The target is a DinB family protein from Cyclobacteriaceae.

Target sequence: MNLQNKENWIEKMETLVEEQLETSTKIFQNLAEEALIFSDSGNWSITACLDHLNSYAAFYLPRIKKVLESSKSEKDTSSIRLSWIGSYFINMMKPVENGKKFKAIKKHYPNVQNAAPYQIVAEFIDYLEEIQEILLKARGKDLNKGSISSSISSLVLLRPCDAIEFLLVHNQRHVIQAKYQLKAYQDLHPKKKEN

Starting nanobody, numbered sequentially along the chain: QVQLVESGGGSVQAGGSLRLSCAASGSTDSIAIMGWFRQAPGKEREGVAALLRIFEPTYYADSVKGRFTVSLDNAKNTVYLQMNSLKPEDTALYYCAAARKSNIDPFDLSDYDYWGQGTQVTVSA

Backbone model:
């Protein structure tokens, strides 16, 4: 099993969310609407990527919080033990180990036809801040106990640590994808003033 | 309730192959993980292989990686263990087990809800 020091694991998760938050507040939030909705054939726009991620956060964050709130305080949980299934799904989201595109399930497919792009970015930022709050409280909680049903199937259960890391790694995959769309837009608009 | 019935055990010379089967019956829709365990005389029961029924990812003990393959026939509710390149140290009573929770350690015996009665595998030098 995938055994890790709890504080080191939390610091890694905090680093991920801080990087995603910095990208969102310093870059995505400051882009013109045209850049946020830009999509070339077959690729999601920045807005579509973030709407997809917001759908995951909307599903998982309430469930994670519920399990952690019902958890008894701490005690001697100085380690993180990702489940075998949690590790499988986390690894599937990493770009290097999985060269295949993974199709979004229908529940999480983005719907941006009539969306407000800046609202979607603001919503993502709000979810990232919510994850930061969860991580602050996580230091006092046993993250190896509890069960969270996945959005894929009720037969697939995740531990709180599985769900948190999955969410942040999946976020990172699509934040990277969104950055590629920004690059594509910038290549077509060489004097674009963006940050 | 779930019933598990193993079959396919027997005697074989080292280097040989056997295929174990585990037929599940009853309320099998609630089963997330199917696993294989073994117990040699005088030793504790240990995990051999496990499979999640969704997407069928697999997990193996280091001692059997590359030699054993677990697979599932969902239509028959049957999990298989193909054992190739058998060694005398593979001699054991082999058990099929099933768990309703997927967020478990696949080789922790206490995480499995249902157990078969076992099938003997004997590998002679």
């Amino acid at each position: 099993m995938n055994l890790q020091n709890k504080e080191n694991w939390i610091e890694k998760m905090e680093t991920l969310v801080e990087e995603q938050l910095e990208t969102s507040t310093k870059i995505f939030q400051n882009l013109a609407e045209e850049a946020l909705i830009f999509s070339d054939s077959g690729n999601w726009s920045i807005t579509a990527c973030l709407d997809h991620l917001n759908s995951y956060a909307a599903f998982y964050l309430p469930r994670i919080k519920k399990v952690l709130e019902s958890s008894k305080s701490e005690k001697d949980t100085s380690s993180i033990r990702l489940s075998w299934i949690g590790s499988y799904f986390i690894n599937m989201m990493k770009p290097v180990e999985n060269g295949k595109k993974f199709k979004a399930i229908k529940k999480h497919y983005p719907n941006v036809q009539n969306a407000a792009p800046y609202q979607i970015v603001a919503e993502f930022i709000d979810y990232l801040e919510e994850i930061q709050e969860i991580l602050l409280k996580a230091r006092g909680k046993d993250l190896n106990k509890g069960s969270i049903s996945s959005s894929i199937s009720s037969l697939v259960l995740l531990r709180p640590c599985d769900a948190i890391e999955f969410l942040l790694v999946h976020n990172q995959r699509h934040v990277i994808q969104a950055k590629y769309q920004l690059k594509a837009y910038q290549d077509l608009h060489p004097k674009k003033k963006e940050n | 309730q779930v019933q598990l019935v193993e079959s396919g055990g027997g005697s074989v010379q080292a280097g040989g192959s056997l295929r174990l089967s585990c037929a599940a019956s009853g309320s099998t829709d609630s089963i997330a993980i199917m696993g294989w365990f073994r117990q040699a005389p005088g030793k504790e029961r240990e995990g051999v292989a496990a499979l999640l029924r969704i997407f069928e990812p697999t997990y193996y003990a280091d001692s059997v990686k590359g030699r054993f393959t677990v697979s599932l026939d969902n239509a028959k509710n049957t999990v298989y263990l193909q054992m190739n390149s058998l060694k005398p140290e593979d001699t054991a009573l082999y058990y099929c087990a099933a768990a309703r929770k997927s967020n478990i350690d696949p080789f922790d015996l206490s995480d499995y809800d249902y157990w078969g009665q076992g099938t003997q595998v004997t590998v002679s030098a």

All structures and effects described here come from computational modelling and have not been verified by experiment.

Binding to the target after F55M and N103P is predicted to improve. In the binder's CDR2, F55 lies against target F89 and I152, whereas the flexible methionine reaches target M92 and F102. In CDR3, N103 hydrogen-bonds to target G146, S147 and R159. Proline gives up those bonds and only grazes target W84, while its neighbour I104 gains contact with target R159. Proline may stiffen the loop usefully, but neither mutation can be credited alone. This mutant becomes the running best.

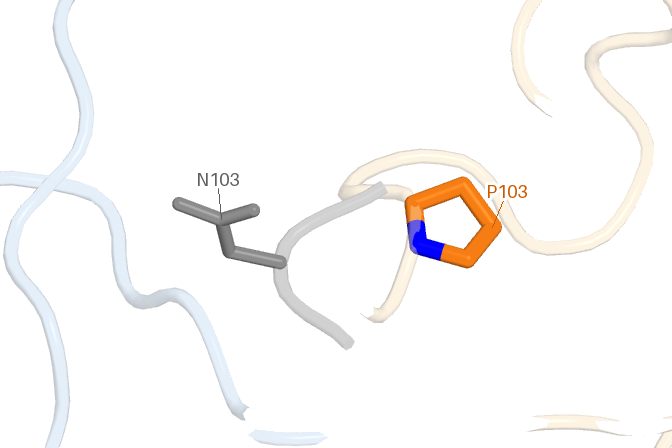
N103P with the old binder laid onto the new pose, the old side chain gray and the new one orange; target residues, blue in these close-ups, are too distant to be drawn here. Dashes in these pictures mark polar contacts in a single prediction; the text goes by what most predictions agree on, which may be fewer bonds.

Bearing L52I, I54L and R100K, the binder is expected to bind much less strongly. In the running best, CDR2 residue L52 rests against target I85 and V156, I54 skims target I152, S153 and V156, and CDR3 residue R100 skims target L155. The mutant cannot be placed reliably on the target, so its contacts are unknown. All three mutations are conservative, which suggests that shape matters as well as chemical class. None is kept.

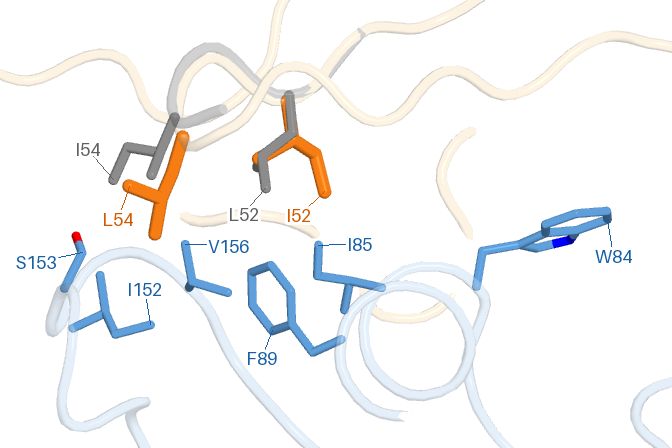
L52I and I54L, with target W84, I85, F89, I152, S153 and V156.

The I104H mutant, compared with the running best, is predicted to bind better. In CDR3, isoleucine contacts target S83, L157, L158 and R159. Histidine keeps all four and adds hydrogen bonds to target S147 and the backbone of G146, partners that binder N103 once held. Nearby, binder P103 gains a backbone hydrogen bond to target W84. The imidazole ring probably suits this loop because it offers both a flat surface and polar nitrogens. H104 is carried forward.

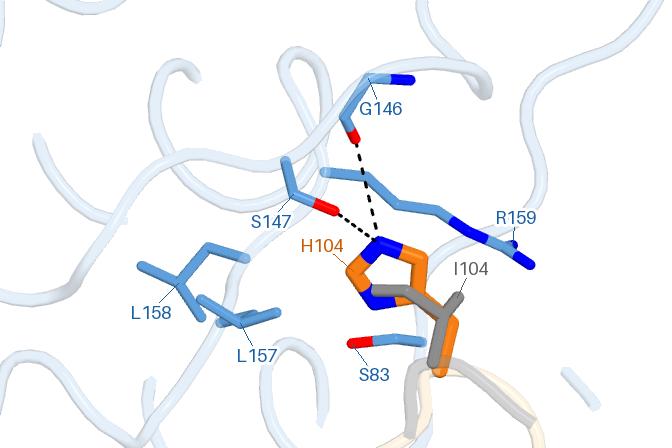
I104H, with target S83, G146, S147, L157, L158 and R159.

Predicted binding after I31M is about the same. In CDR1, I31 only brushes target L155, and methionine makes no lasting contact. This position appears too peripheral for the exchange to matter, and I31 stays.

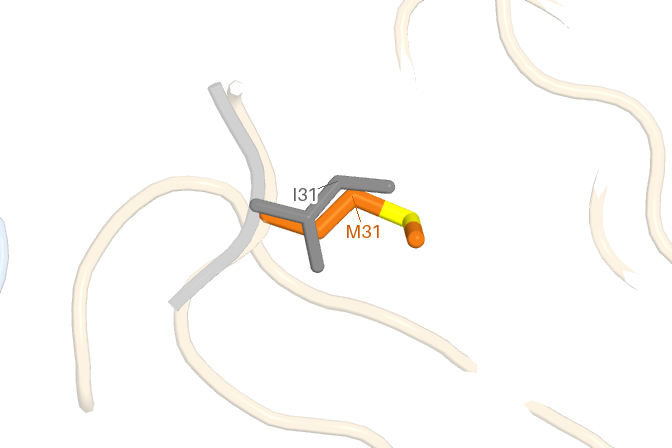
I31M, with no target residue near enough to be drawn.

With L52S and Y59H in CDR2, the binder is predicted to bind far more weakly. L52 now touches target W84, I85 and V156, and Y59 lies against W84. The model finds no dependable placement for the mutant. Both replacements are smaller and more polar, so a loss of hydrophobic cover is a plausible cause. The running best stands.

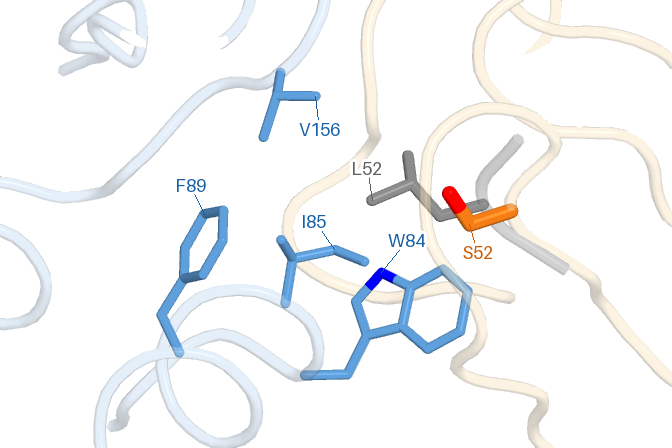
L52S, with target W84, I85, F89 and V156.

The mutant carrying L52I, T58G and S102D is computed to bind far worse than the running best. Besides altering L52, it removes the side chain of CDR2 residue T58, at the edge of target W84, and changes CDR3 residue S102, which hydrogen-bonds to the backbone of target L155 and L157. No trustworthy complex emerges. Aspartate may be a poor fit because it brings a charge among nonpolar residues, though any of the three could be responsible. All are dropped.

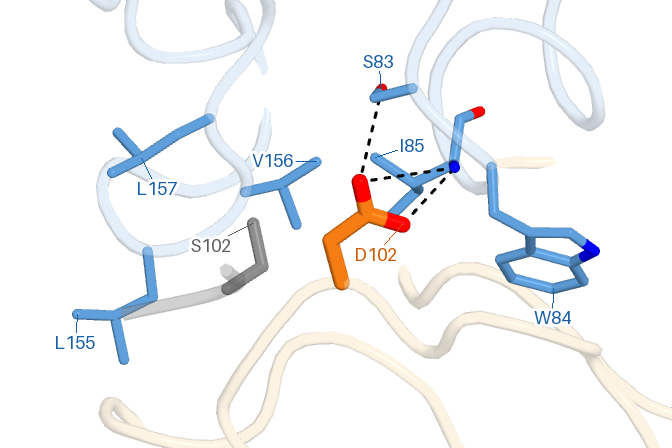
S102D, with target S83, W84, I85, L155, V156 and L157.

Binding after I33V, T58I and Y59T is expected to improve. Position 33 in CDR1 and position 59 in CDR2 both keep their contact with target W84 despite shrinking, and position 58 stays marginal. Binder H104 gains a backbone-to-backbone hydrogen bond with W84 and I54 settles against target V156, while L52 loses touch with W84. The tryptophan may sit more comfortably among these side chains, but their contributions cannot be separated here. All three enter the running best.

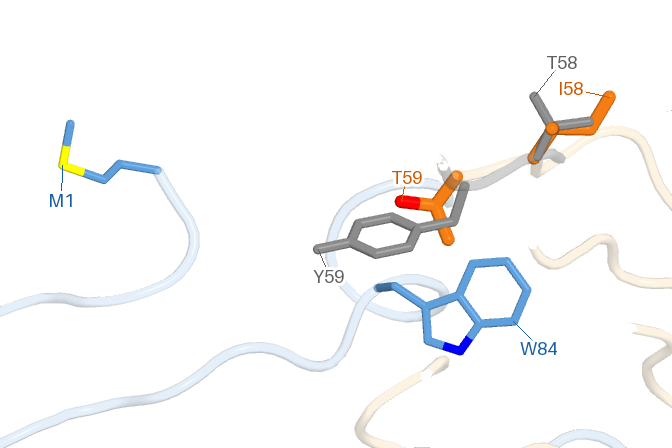
Y59T and T58I, with target M1 and W84.

Bearing P57L, P103I and H104I, the binder is predicted to bind much less strongly. In CDR2, leucine at 57 keeps proline's contact with target Y88 and adds W84. In CDR3, however, I103 loses the backbone hydrogen bond to W84. I104 loses the bonds to target G146 and S147, along with contact with L157 and L158. This fits the earlier benefit of histidine, although removing two prolines may also loosen the loops. The mutant is set aside.

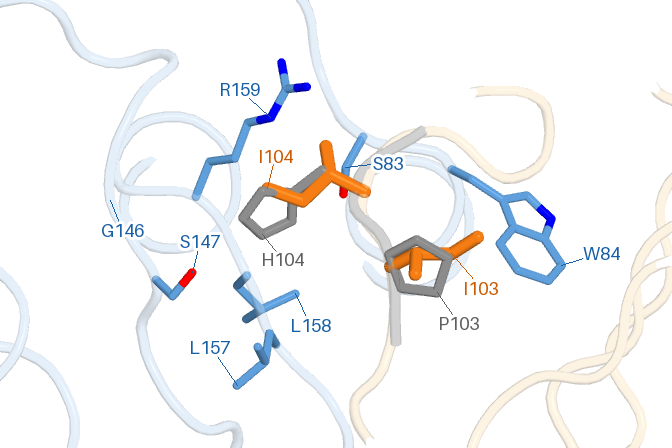
H104I and P103I, with target S83, W84, G146, S147 and L157 to R159.

Against the running best, the S102N mutant's predicted binding is far worse. Asparagine still hydrogen-bonds to the backbone of target L157 and now presses against I85, V156 and L157, but the backbone pairing with L155 disappears. Binder H104 also loses its bond to target G146 and its contact with L158. The larger side chain probably pushes CDR3 out of position, so added contact need not be a gain. S102 stays.

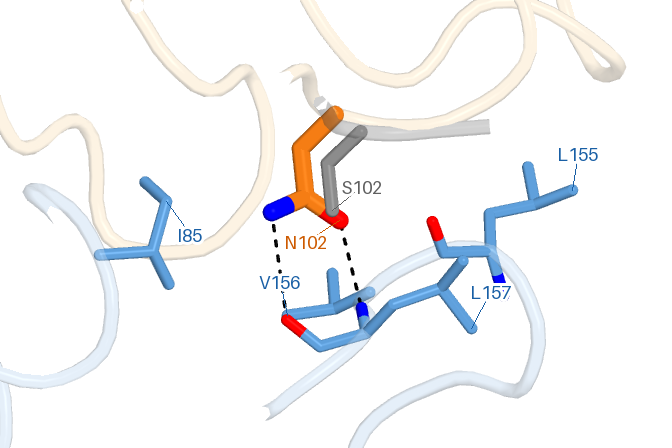
S102N, with target I85, L155, V156 and L157.

Modelled binding after V33L and P103D is greatly reduced. Leucine at 33 still touches target W84, and aspartate at 103 retains the backbone hydrogen bond to it. Only the backbone bond between binder H104 and W84 is lost, so the contacts explain little of so large a drop. Crowding at 33, or charge and flexibility at 103, are possible causes. Neither mutation is kept.

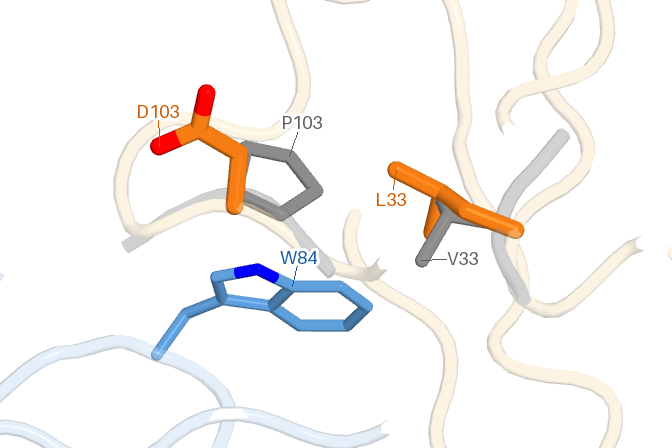
P103D and V33L, with target W84.

Carrying D29P and L52M, the binder is expected to bind far less strongly. D29 in CDR1 has only glancing contact with target L155, while L52 sits against target I85 and V156. The mutant's position on the target is uncertain. Methionine is hydrophobic but lacks leucine's branched shape, and proline could distort CDR1, so either might account for the result. The running best is unchanged.

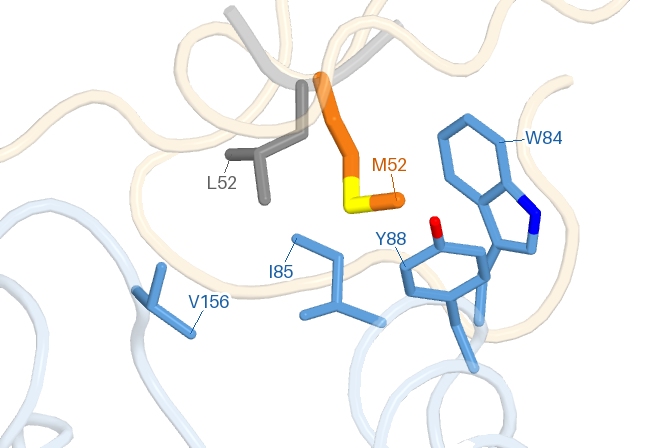
L52M, with target W84, I85, Y88 and V156.

The mutant with L51S and L52I is judged far worse in predicted binding, and it has no reliable bound arrangement. L51 hardly meets target W84, so serine there may act by weakening the support for CDR2. Isoleucine at 52 branches closer to the backbone than leucine and may fit poorly against target I85 and V156. Both are discarded.

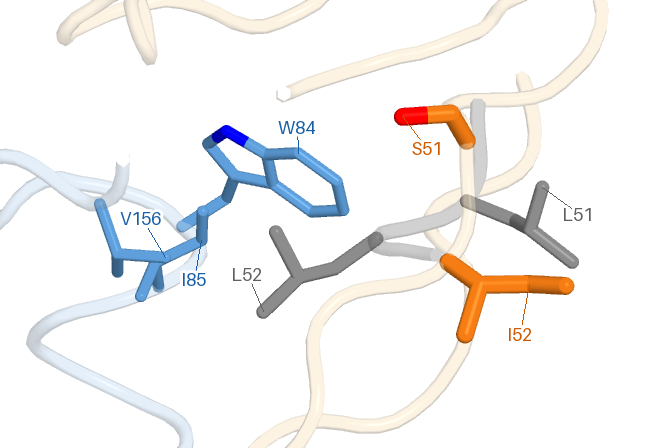
L52I and L51S, with the mutant laid onto the earlier design's pose beside target W84, I85 and V156.

Binding after L52V, I54L and S102M is predicted to fall sharply. In the running best, all three positions face the same target loop: L52 touches V156, I54 touches I152 and V156, and S102 bonds to the backbone of L155 and L157. The model cannot settle on a complex for the mutant. Valine shortens the reach at 52, and methionine puts bulk in place of the hydroxyl at 102, either of which could unseat the binder. Nothing is carried forward.

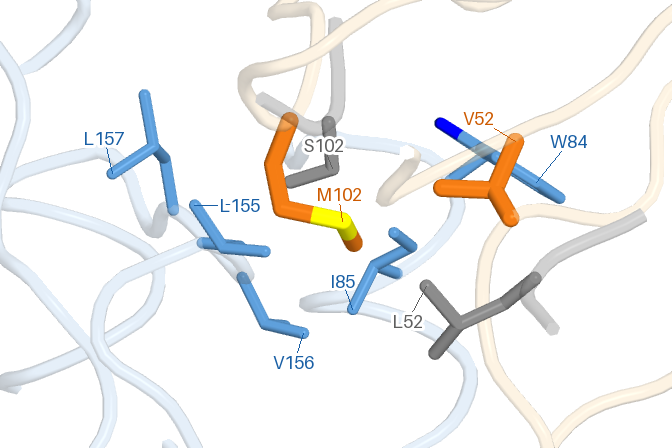
S102M and L52V, with the mutant laid onto the earlier design's pose beside target W84, I85 and L155 to L157.

With E56D, T59D and S102G, the binder's computed binding is much weaker. In CDR2, position 56 remains at the fringe of target Y88, and D59 puts a charge against target W84. G102 keeps the backbone pairing with target L155 but has no hydroxyl to bond with L157, and binder H104 again loses its bond to target G146. Serine seems to offer both a small size and a useful hydrogen bond, though the aspartates may share the blame. The running best remains.

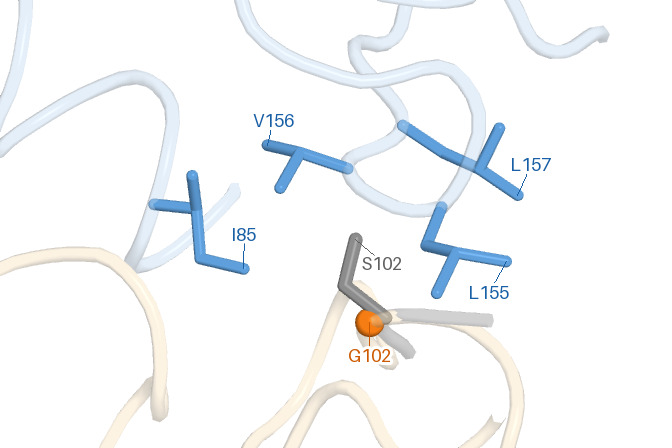
S102G, with target I85, L155, V156 and L157.

Compared with the running best, the mutant carrying L51D and S102D is predicted to bind far worse, with no credible placement on the target. One charge replaces a leucine that only skirts target W84, and the other replaces the serine bonded to the backbone of target L155 and L157. Unlike serine, charged aspartate cannot donate a side-chain hydrogen bond, which may contribute. Both mutations are rejected.

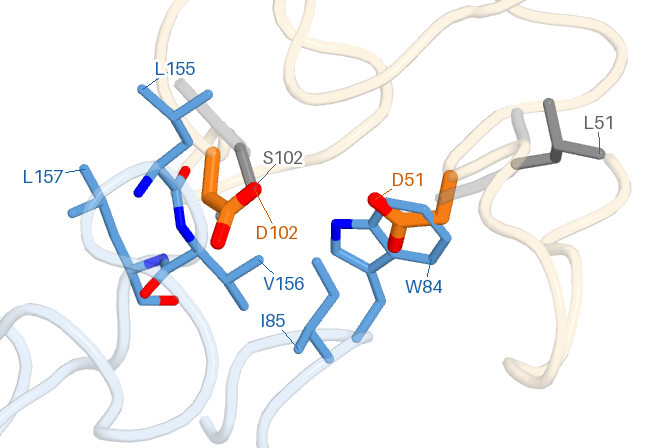
S102D and L51D, with the mutant laid onto the earlier design's pose beside target W84, I85 and L155 to L157.

Binding after I58T and T59Y is predicted to improve. These mutations restore the starting residues, with T58 marginal and Y59 against target W84, where its ring plausibly covers more than threonine does. Binder I54 loses contact with target V156 and H104 loses its backbone bond to W84, so the contacts alone do not explain the gain. This mutant becomes the running best. It differs from the earlier I104H mutant only by I33V, which points to valine as the useful part of that triple mutation.

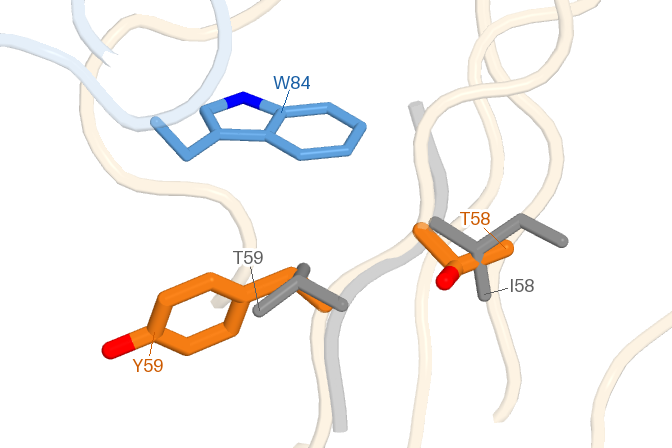
T59Y and I58T, with target W84.

Bearing P103M and P106F, the binder is expected to bind far less strongly. Both CDR3 prolines meet target W84, P103 through a backbone hydrogen bond and P106 through nonpolar contact. The mutant yields no convincing complex. Larger side chains may crowd the tryptophan, and the loop may lose the shape its prolines impose. Neither mutation is kept.

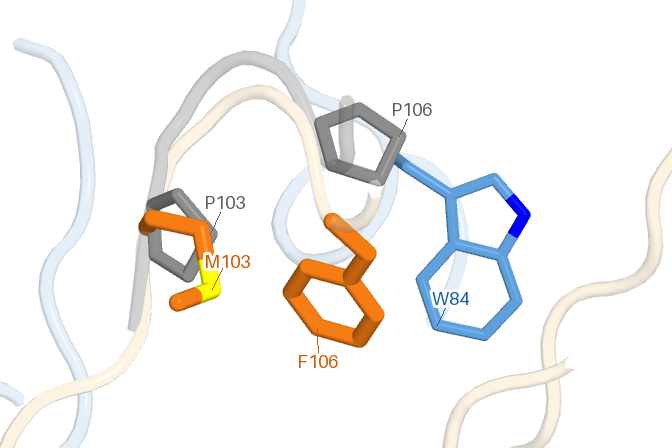
P106F and P103M, with target W84.

The best design overall carries I33V, F55M, N103P and I104H. It is predicted to bind far better than the starting nanobody, and its interface is modelled with confidence.

Final sequence: QVQLVESGGGSVQAGGSLRLSCAASGSTDSIAVMGWFRQAPGKEREGVAALLRIMEPTYYADSVKGRFTVSLDNAKNTVYLQMNSLKPEDTALYYCAAARKSPHDPFDLSDYDYWGQGTQVTVSA

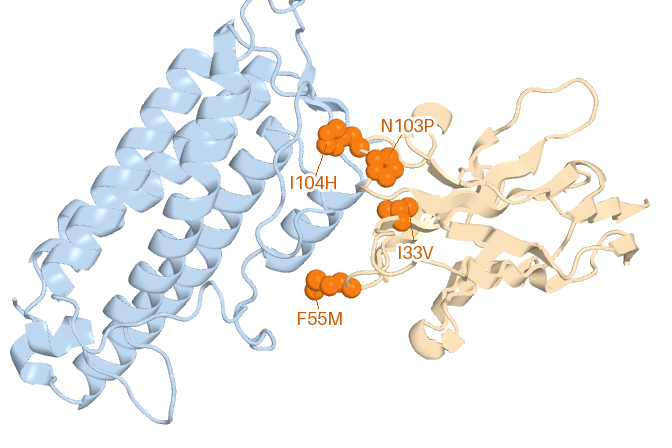
The final complex, with the target pale blue, the binder pale orange and the side chains that differ from the start as orange spheres.

On the target's helical surface, the predictions favor surrounding W84 with binder V33, A50, Y59 and P106, with the backbone of P103 hydrogen-bonded to it. Binder P57 covers target Y88, and M55 covers F89 and M92. Leucine is favored at binder position 52, bridging target I85 and V156. Every mutant that replaces it fares far worse, though each carries other mutations too.

Along the target loop from G146 to R159, the predictions favor precise hydrogen bonding. Binder position 102 needs serine, small and able to bond to the backbone of L155 and L157. Position 104 needs histidine, which lies against L157 to R159 while bonding to G146 and S147. Binder A32, I54 and K101 add contacts with target L155, I152 and L157. The predictions argue against enlarging or removing the side chain at 102 and, less directly, against adding aspartates near W84, replacing the CDR3 prolines, or treating similar hydrophobic residues as interchangeable.